# Fitting a helical minibinder to a YhcG N-terminal domain

A surface that mixes oily side chains with charged ones sets a binder two tasks at once. It has to cover the hydrophobic parts closely enough to displace water, and it has to give the nearby polar groups partners to replace the water they lose. This site, on a YhcG N-terminal domain-containing protein from Burkholderiaceae, is such a surface, with aliphatic and aromatic residues lying among several arginines.

Target sequence: MTDNLPNGSWGEDYKRWLAELKQRVERARLRAATSVNRELVTLYWQIGREILDRQRRQGWGAGVIDQLATDLKAAFPDMRGFSPRNLKYMRALAQAWPDVEFVQQPAAQLPWFHLCTLLDKVKDQEQRSWYADKTLEHGWSRQVLTMQIETAANREPAAP

The starting binder, 67 residues in three helices: SKKEESVEELEEIAEEAEKMEPEPSRIFDLLMKAYDIATEFDPDDEEVHDAAEKAYKALIKQNKKLQ

The two are predicted to dock like this:
Amino acid sequence: MTDNLPNGSWGEDYKRWLAELKQRVERARLRAATSVNRELVTLYWQIGREILDRQRRQGWGAGVIDQLATDLKAAFPDMRGFSPRNLKYMRALAQAWPDVEFVQQPAAQLPWFHLCTLLDKVKDQEQRSWYADKTLEHGWSRQVLTMQIETAANREPAAP
Amino acid sequence: SKKEESVEELEEIAEEAEKMEPEPSRIFDLLMKAYDIATEFDPDDEEVHDAAEKAYKALIKQNKKLQ
């Protein structure tokens, strides 16, 4: 094992590496301390991927959600968060955002309530992304997000 | 009723969040619980979702203290 620190003249590469490492350390600290929602929503996305994979690869049918809810409750008896309804939303999330880089999407910063609202009320994925961006930009509550979606739907039909 | 019990649970989460020492794992667990409770009810159920959003805000406020 060797440490190839330069003899003072290559300090720019080391300084750039150190700056990037410091930034990575700071980001990890902030993620652990200030990004609990992103961690939670990302976990929900990962669970949704597992559900889809089991249904596709192992032939598990309609009972997979209920079985998974039971197994997760058994594994984490002091936690609550794995109801069948919530697991169905996690699956829908992973279907809507299939990219493995979900954690980098604006949607990963939204409260789960907002994501469930988007999944329920907006079918077009580009519109979902637009509403996710606007929610973050304006700090919309779930109520305000819902109103924005419903107002836009009312304007698109021809006036009576 | 199930709704009244759920609102009480969400209010208890908000109260704990306001009193607790900030801790990432407890905040994570309580936020997960609040989300799970709320998803059992119709999105248009204002009483449940207002209580859930209050719990959410209290938990996020605690999470920010960890900065």

All structures and binding changes described here were predicted by a computer model, and none was observed in an experiment. Each variant was built on the best design up to that point, called the template, and compared with it.

## The middle of helix 2 and the loop beyond

The M32L/Y35N variant's predicted affinity for the target increased. Binder L32 kept the methionine's contacts with target L40, Y44, M79, G81 and F82, and added R80. Binder N35 gave up much of the tyrosine's reach, but still touched target W112 and made a hydrogen bond to Y44. These contacts do not clearly explain the gain or assign it to either swap. Both were carried forward.

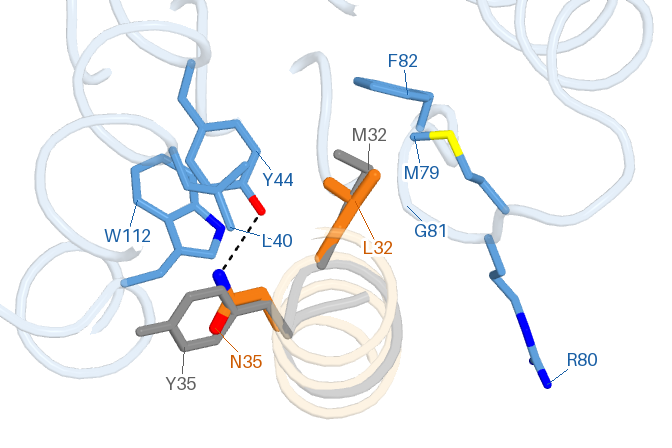
M32L/Y35N near target L40, Y44, F82 and W112, with old side chains in gray, new ones in orange and target residues in blue. Here and below, any dashes link polar atoms that lie close in one sampled model; only those that persist from model to model count as bonds in the text.

When N35Y/P43V/H49Y was applied, predicted binding went up sharply. The restored binder Y35 lay against target L40, Y44, P111, W112 and F113, hydrogen bonding to N37 and the W112 backbone. In the binder's loop, V43 reached target C116 and T117, which proline had not. On helix 3, binder Y49 added target F113 to the histidine's contact with R142. Each swap plausibly buried more surface, though their shares cannot be separated. This became the template.

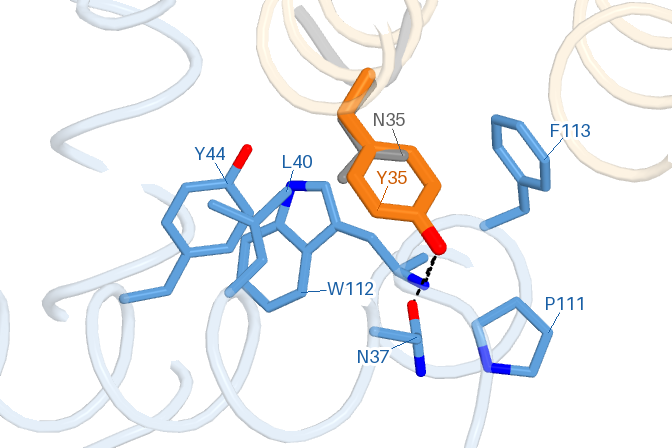
N35Y with target N37, L40, Y44, P111, W112 and F113.

## Along the target's V36 and L40

Relative to the template, I27V/L31V/L32Q made the modelled interaction much weaker. Binder V27 still touched target V36, but V31 lost the leucine's contact with N37. Binder Q32 hydrogen bonded to target Y44, at the price of putting an amide among L40, M79 and F82. Trimming two hydrophobic side chains and making a third polar probably cost more than that bond repaid.

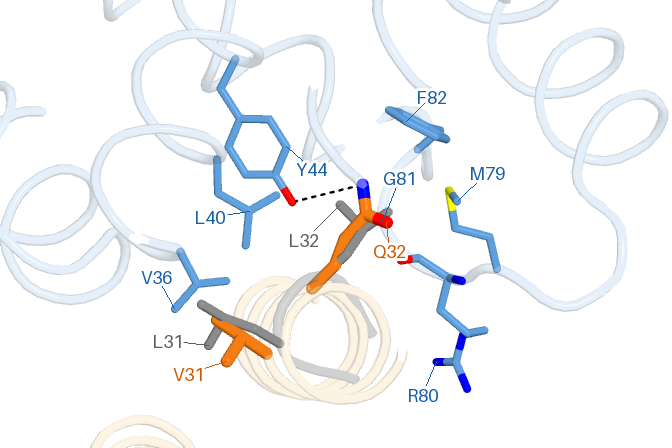
L32Q and L31V with target V36, L40, Y44 and M79 through F82.

The effect of S25D/L31I was predicted to be strongly unfavorable. Binder position 25 only grazed target R29, before and after. Binder I31 kept target V36 and L40 but lost N37, and the binder's I27 and F28 both came away from V36. Isoleucine branches closer to the backbone than leucine, which may have disturbed the fit, although the aspartate cannot be ruled out.

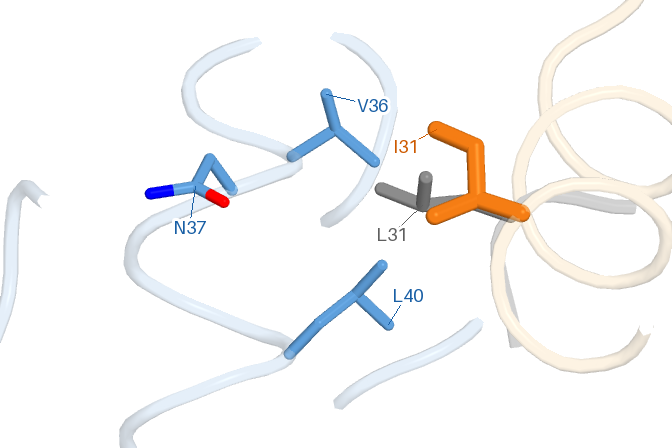
L31I beside target V36, N37 and L40.

Against the target, F28I/L31M/L66Y was predicted to perform far worse than the template. Binder F28 had spanned target A28, R29, A32, V36 and L40, whereas isoleucine reached only R29 and A32. Binder M31 lost target N37, and Y66 barely met the A33 that leucine had rested against. All three swaps thinned the contacts along one target helix.

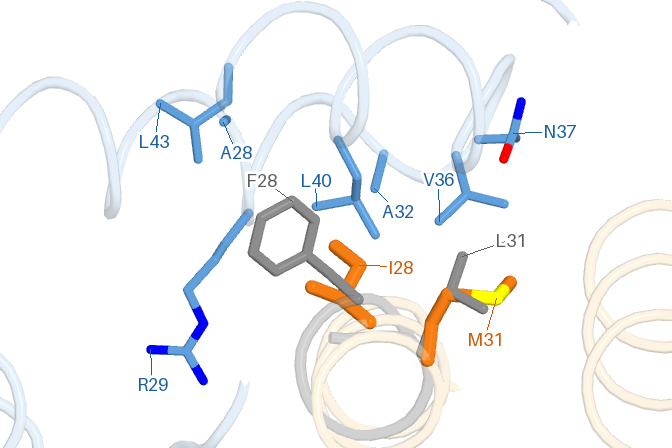
F28I and L31M with target A28, R29, A32, V36, N37, L40 and L43.

## Around the target's W112 and F113

The Y35T/A52Q variant's computed affinity fell steeply. Binder T35 hydrogen bonded to target Y44 and N86 and still touched W112, but lost N37, L40, P111 and F113. Binder Q52 met target F113, as alanine had. Losing the ring is a plausible cause, but the earlier N35 variant had improved without it, so crowding by the larger glutamine may also have mattered.

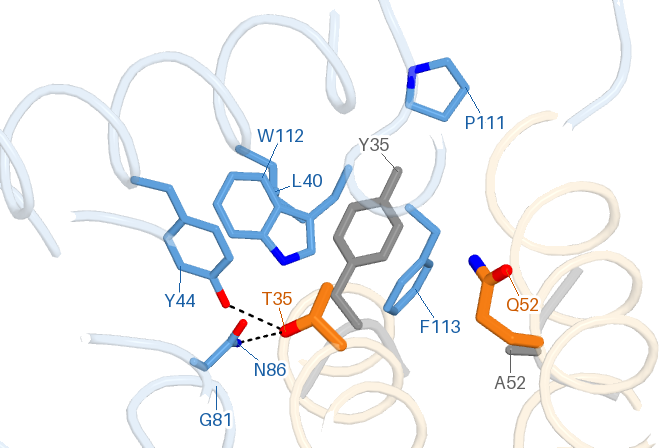
Y35T and A52Q with target L40, Y44, N86, P111, W112 and F113.

With Y56I/Q67E applied, binding was predicted to drop a long way. Binder Y56 had covered target P111 and F113, and isoleucine retained only F113. At the binder's tip, E67 lost the glutamine's hydrogen bond to the backbone of target T34. A glutamine amide can donate such a bond, while a charged glutamate cannot. Either loss could have contributed.

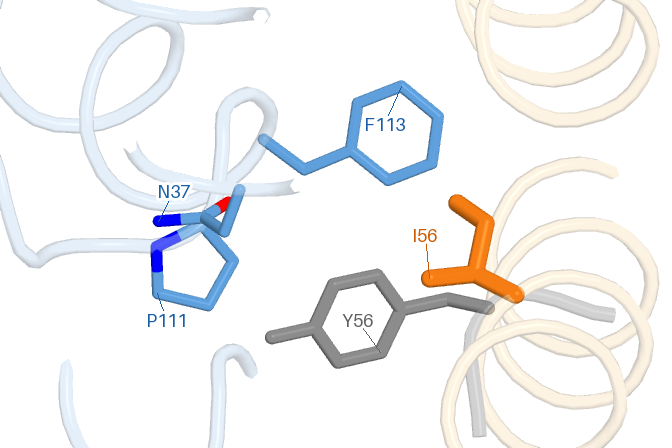
Y56I near target N37, P111 and F113.

Y35Q/V43D made the predicted interaction far weaker than the template's. The model could not place this binder with confidence, so its new contacts are unknown. The swaps removed the binder's ring beside target W112 and put a negative charge where valine had touched target C116, T117 and the acidic D120. Charge repulsion is a reasonable suspicion, but no more than that.

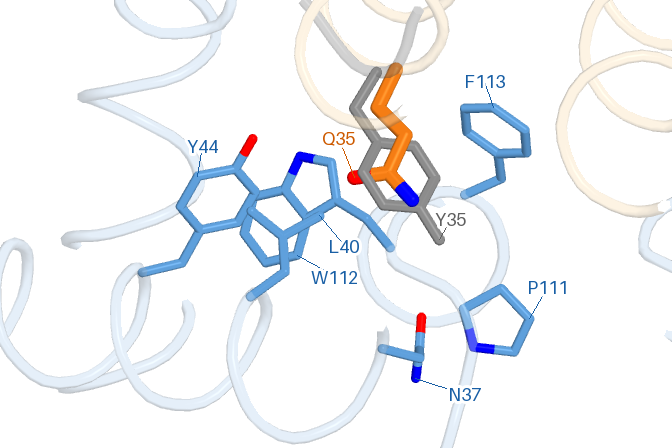
Y35Q with target N37, L40, Y44, P111, W112 and F113.

## The polar rim

D29F/E40D/N63G came out as unfavorable for predicted binding. Binder F29 lay against target R29 and M79, but gave up the aspartate's salt bridge to R29. Binder D40, a carbon shorter than glutamate, lost the hydrogen bond to target S83, and G63 had no side chain to offer V36. The added ring apparently did not offset these losses.

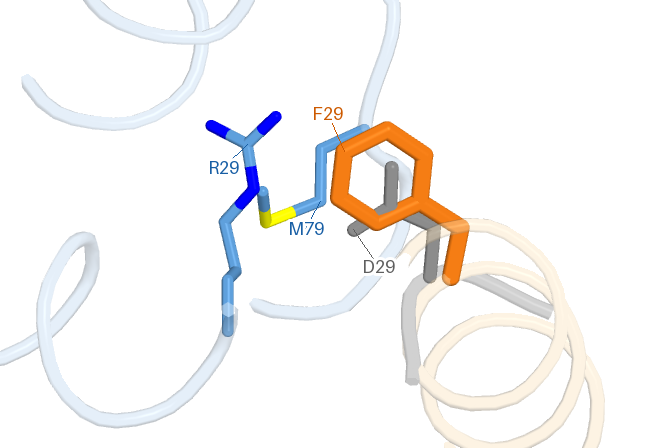
D29F beside target R29 and M79.

The L32M/E46S variant was predicted to perform on par with the template. Binder M32 covered the same target residues as leucine, plus R80. Binder S46 lost the salt bridge to target R142, which suggests that this pair was dispensable, unless the methionine compensated. Neither swap was kept.

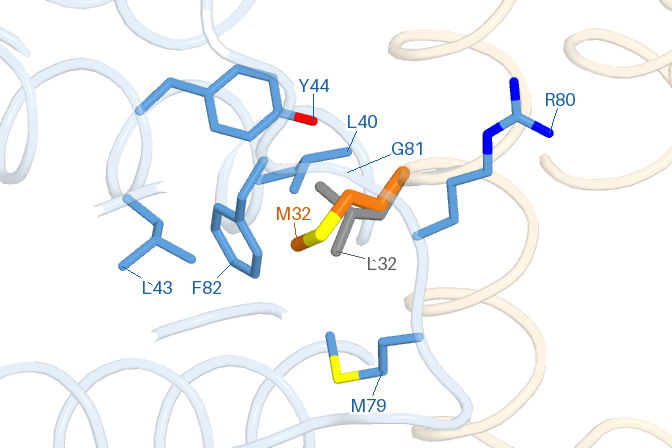
L32M with target L40, L43, Y44 and M79 through F82.

The modelled affinity of T39A/E40N rose. Binder A39 preserved the threonine's contacts with target N86 and Y89, along with the backbone hydrogen bond to R85, so the hydroxyl seemed unnecessary. Binder N40 kept the hydrogen bond to target S83 and also settled against R85. Small, neutral side chains may be easier to bury here, though neither swap was tried alone. Both entered the template.

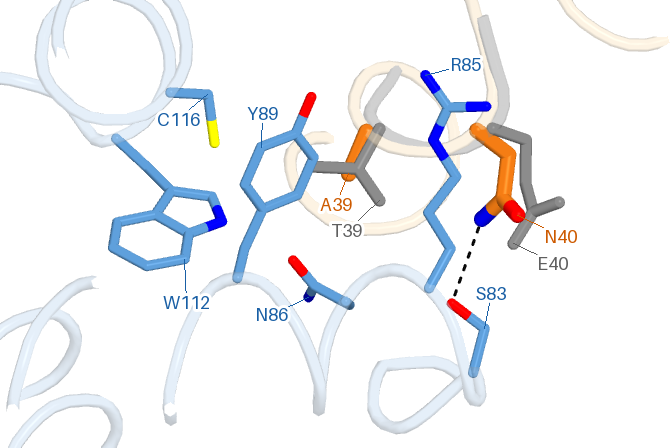
T39A/E40N with target S83, R85, N86, Y89, W112 and C116.

When N40Y/D44W was applied, computed binding went down. Binder Y40 lost the hydrogen bond to target S83 and only brushed R85. Binder W44 touched target T117, K121 and T146 and removed a negative charge near E150, but it also gave up the aspartate's salt bridge to K121. On this polar edge, aromatic bulk seemed a poor trade for matched polar partners.

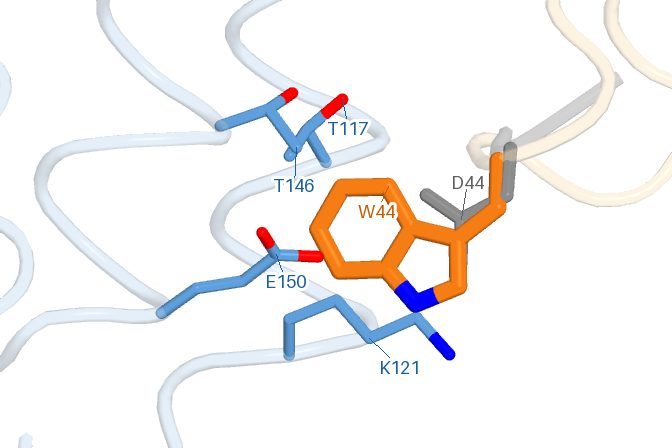
D44W near target T117, K121, T146 and E150.

## The length of helix 2 and its neighbors

Compared with the template, F28S/E53D weakened the predicted interaction greatly. Binder S28 retained only target L40 from the phenylalanine's broad footprint, and binder L32 slipped away from G81 and F82. Binder D53 kept the salt bridge to target R142 but no longer lay against F113. As with F28I, removing the ring accompanied a large loss, again in company with another change.

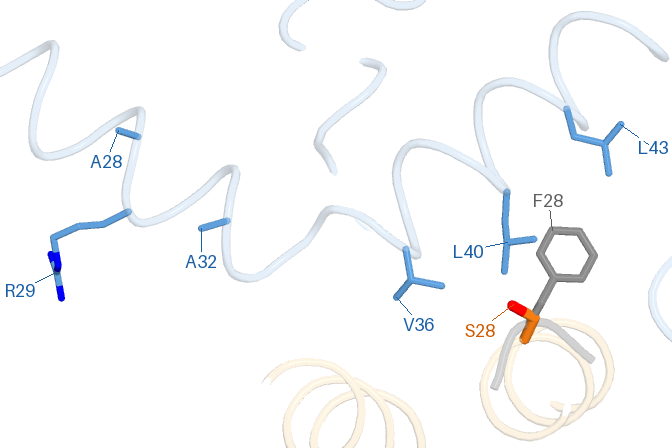
F28S with target A28, R29, A32, V36, L40 and L43.

The modelled effect of D36S/E46Y was highly unfavorable. Binder D36 had formed a salt bridge with target R80 and hydrogen bonds to both the backbone and side chain of S83. Serine held on only to G81. Binder Y46 lost the salt bridge to target R142 and made little contact of its own. Since the E46S variant had tolerated losing that bridge, D36S is the likelier cause, though tyrosine may have carried its own cost.

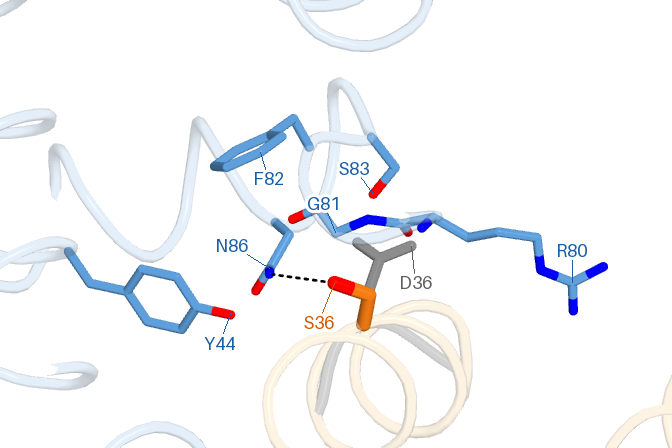
D36S with target Y44, R80, G81, F82, S83 and N86.

A39S/E46P was predicted to perform worse than the template. Binder S39 kept the alanine's contacts and added a hydrogen bond to target N86, while P46 had no lasting contact with the target. Proline restricts the backbone and may have unsettled the start of helix 3. Whatever the cause, the new hydrogen bond was not enough.

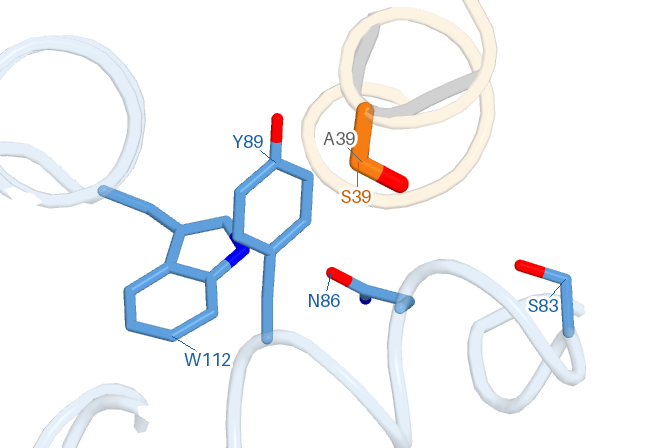
A39S beside target S83, N86, Y89 and W112.

The Y35Q/D50S variant's expected affinity decreased markedly. Binder Q35 touched target W112 and F113 and hydrogen bonded to Y44, but lost L40, P111 and the bonds to N37 and the W112 backbone. Binder S50 lost the aspartate's hydrogen bond to target Q143. The result again suggests that tyrosine suited position 35 in the later templates, although the second swap may share responsibility.

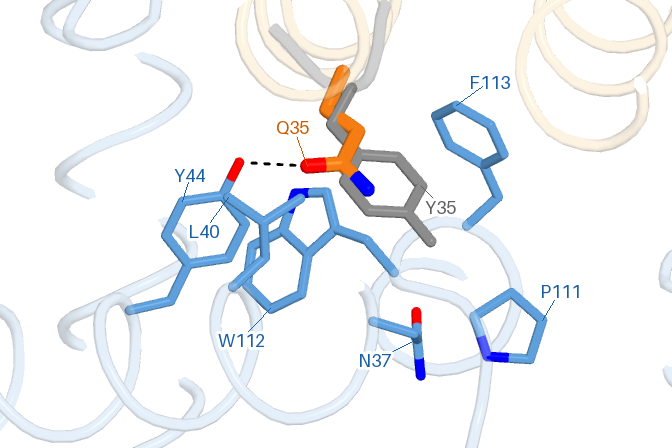
Y35Q among target N37, L40, Y44, P111, W112 and F113.

With L32M/D42P applied, predicted binding stayed about flat. Methionine again reproduced binder L32's contacts and added target R80. Binder D42 had only skimmed target R85, so proline had little to lose in this loop. Leucine and methionine looked largely interchangeable at position 32, and the template was unchanged.

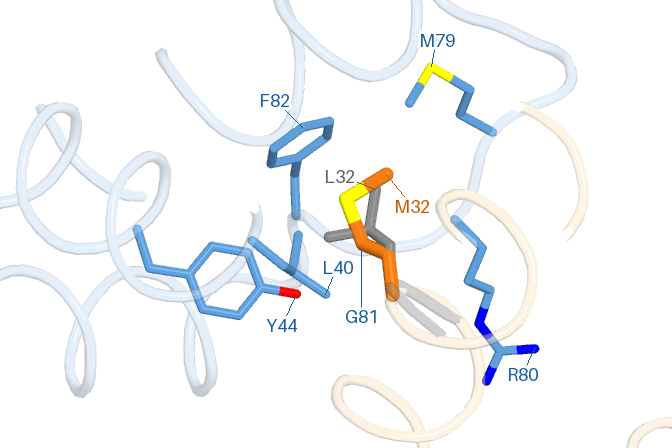
L32M with target L40, Y44 and M79 through F82.

## The whole interface

The best design overall was the template established by T39A/E40N. It differed from the start by M32L/T39A/E40N/P43V/H49Y, had a confidently modelled interface and was predicted to bind far better.

Final sequence: SKKEESVEELEEIAEEAEKMEPEPSRIFDLLLKAYDIAANFDVDDEEVYDAAEKAYKALIKQNKKLQ

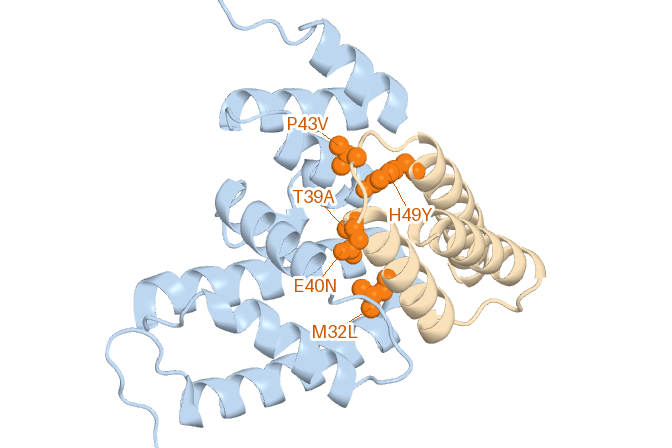
The final complex, with the target in pale blue, the binder in pale orange and side chains that differ from the start as orange spheres.

Because every variant combined swaps, the preferences at single positions are inferences. The predictions favor a continuous hydrophobic face on binder helix 2: phenylalanine at 28 and leucine at 31 along target V36 and L40, then leucine or methionine at 32 against M79 and F82. Tyrosine at 35 suits the later designs, offering a ring to target P111, W112 and F113 and a hydroxyl for hydrogen bonding. Binder Y49 and Y56 also surround target F113, while valine at 43 covers C116 and T117.

At the polar edge, the predictions favor binder D36 facing target R80 and S83, a small alanine at 39 beside N86 and Y89, and asparagine at 40 for S83 and R85. The binder's salt bridge from position 46 appears less important, and position 42 appears permissive.

The predictions argue against shrinking the binder's central hydrophobic residues or making them polar, placing an acid at 43 near target D120, and trading the rim's polar pairs for bulky aromatics. On this target, they favor keeping a close fit over gaining an isolated hydrogen bond.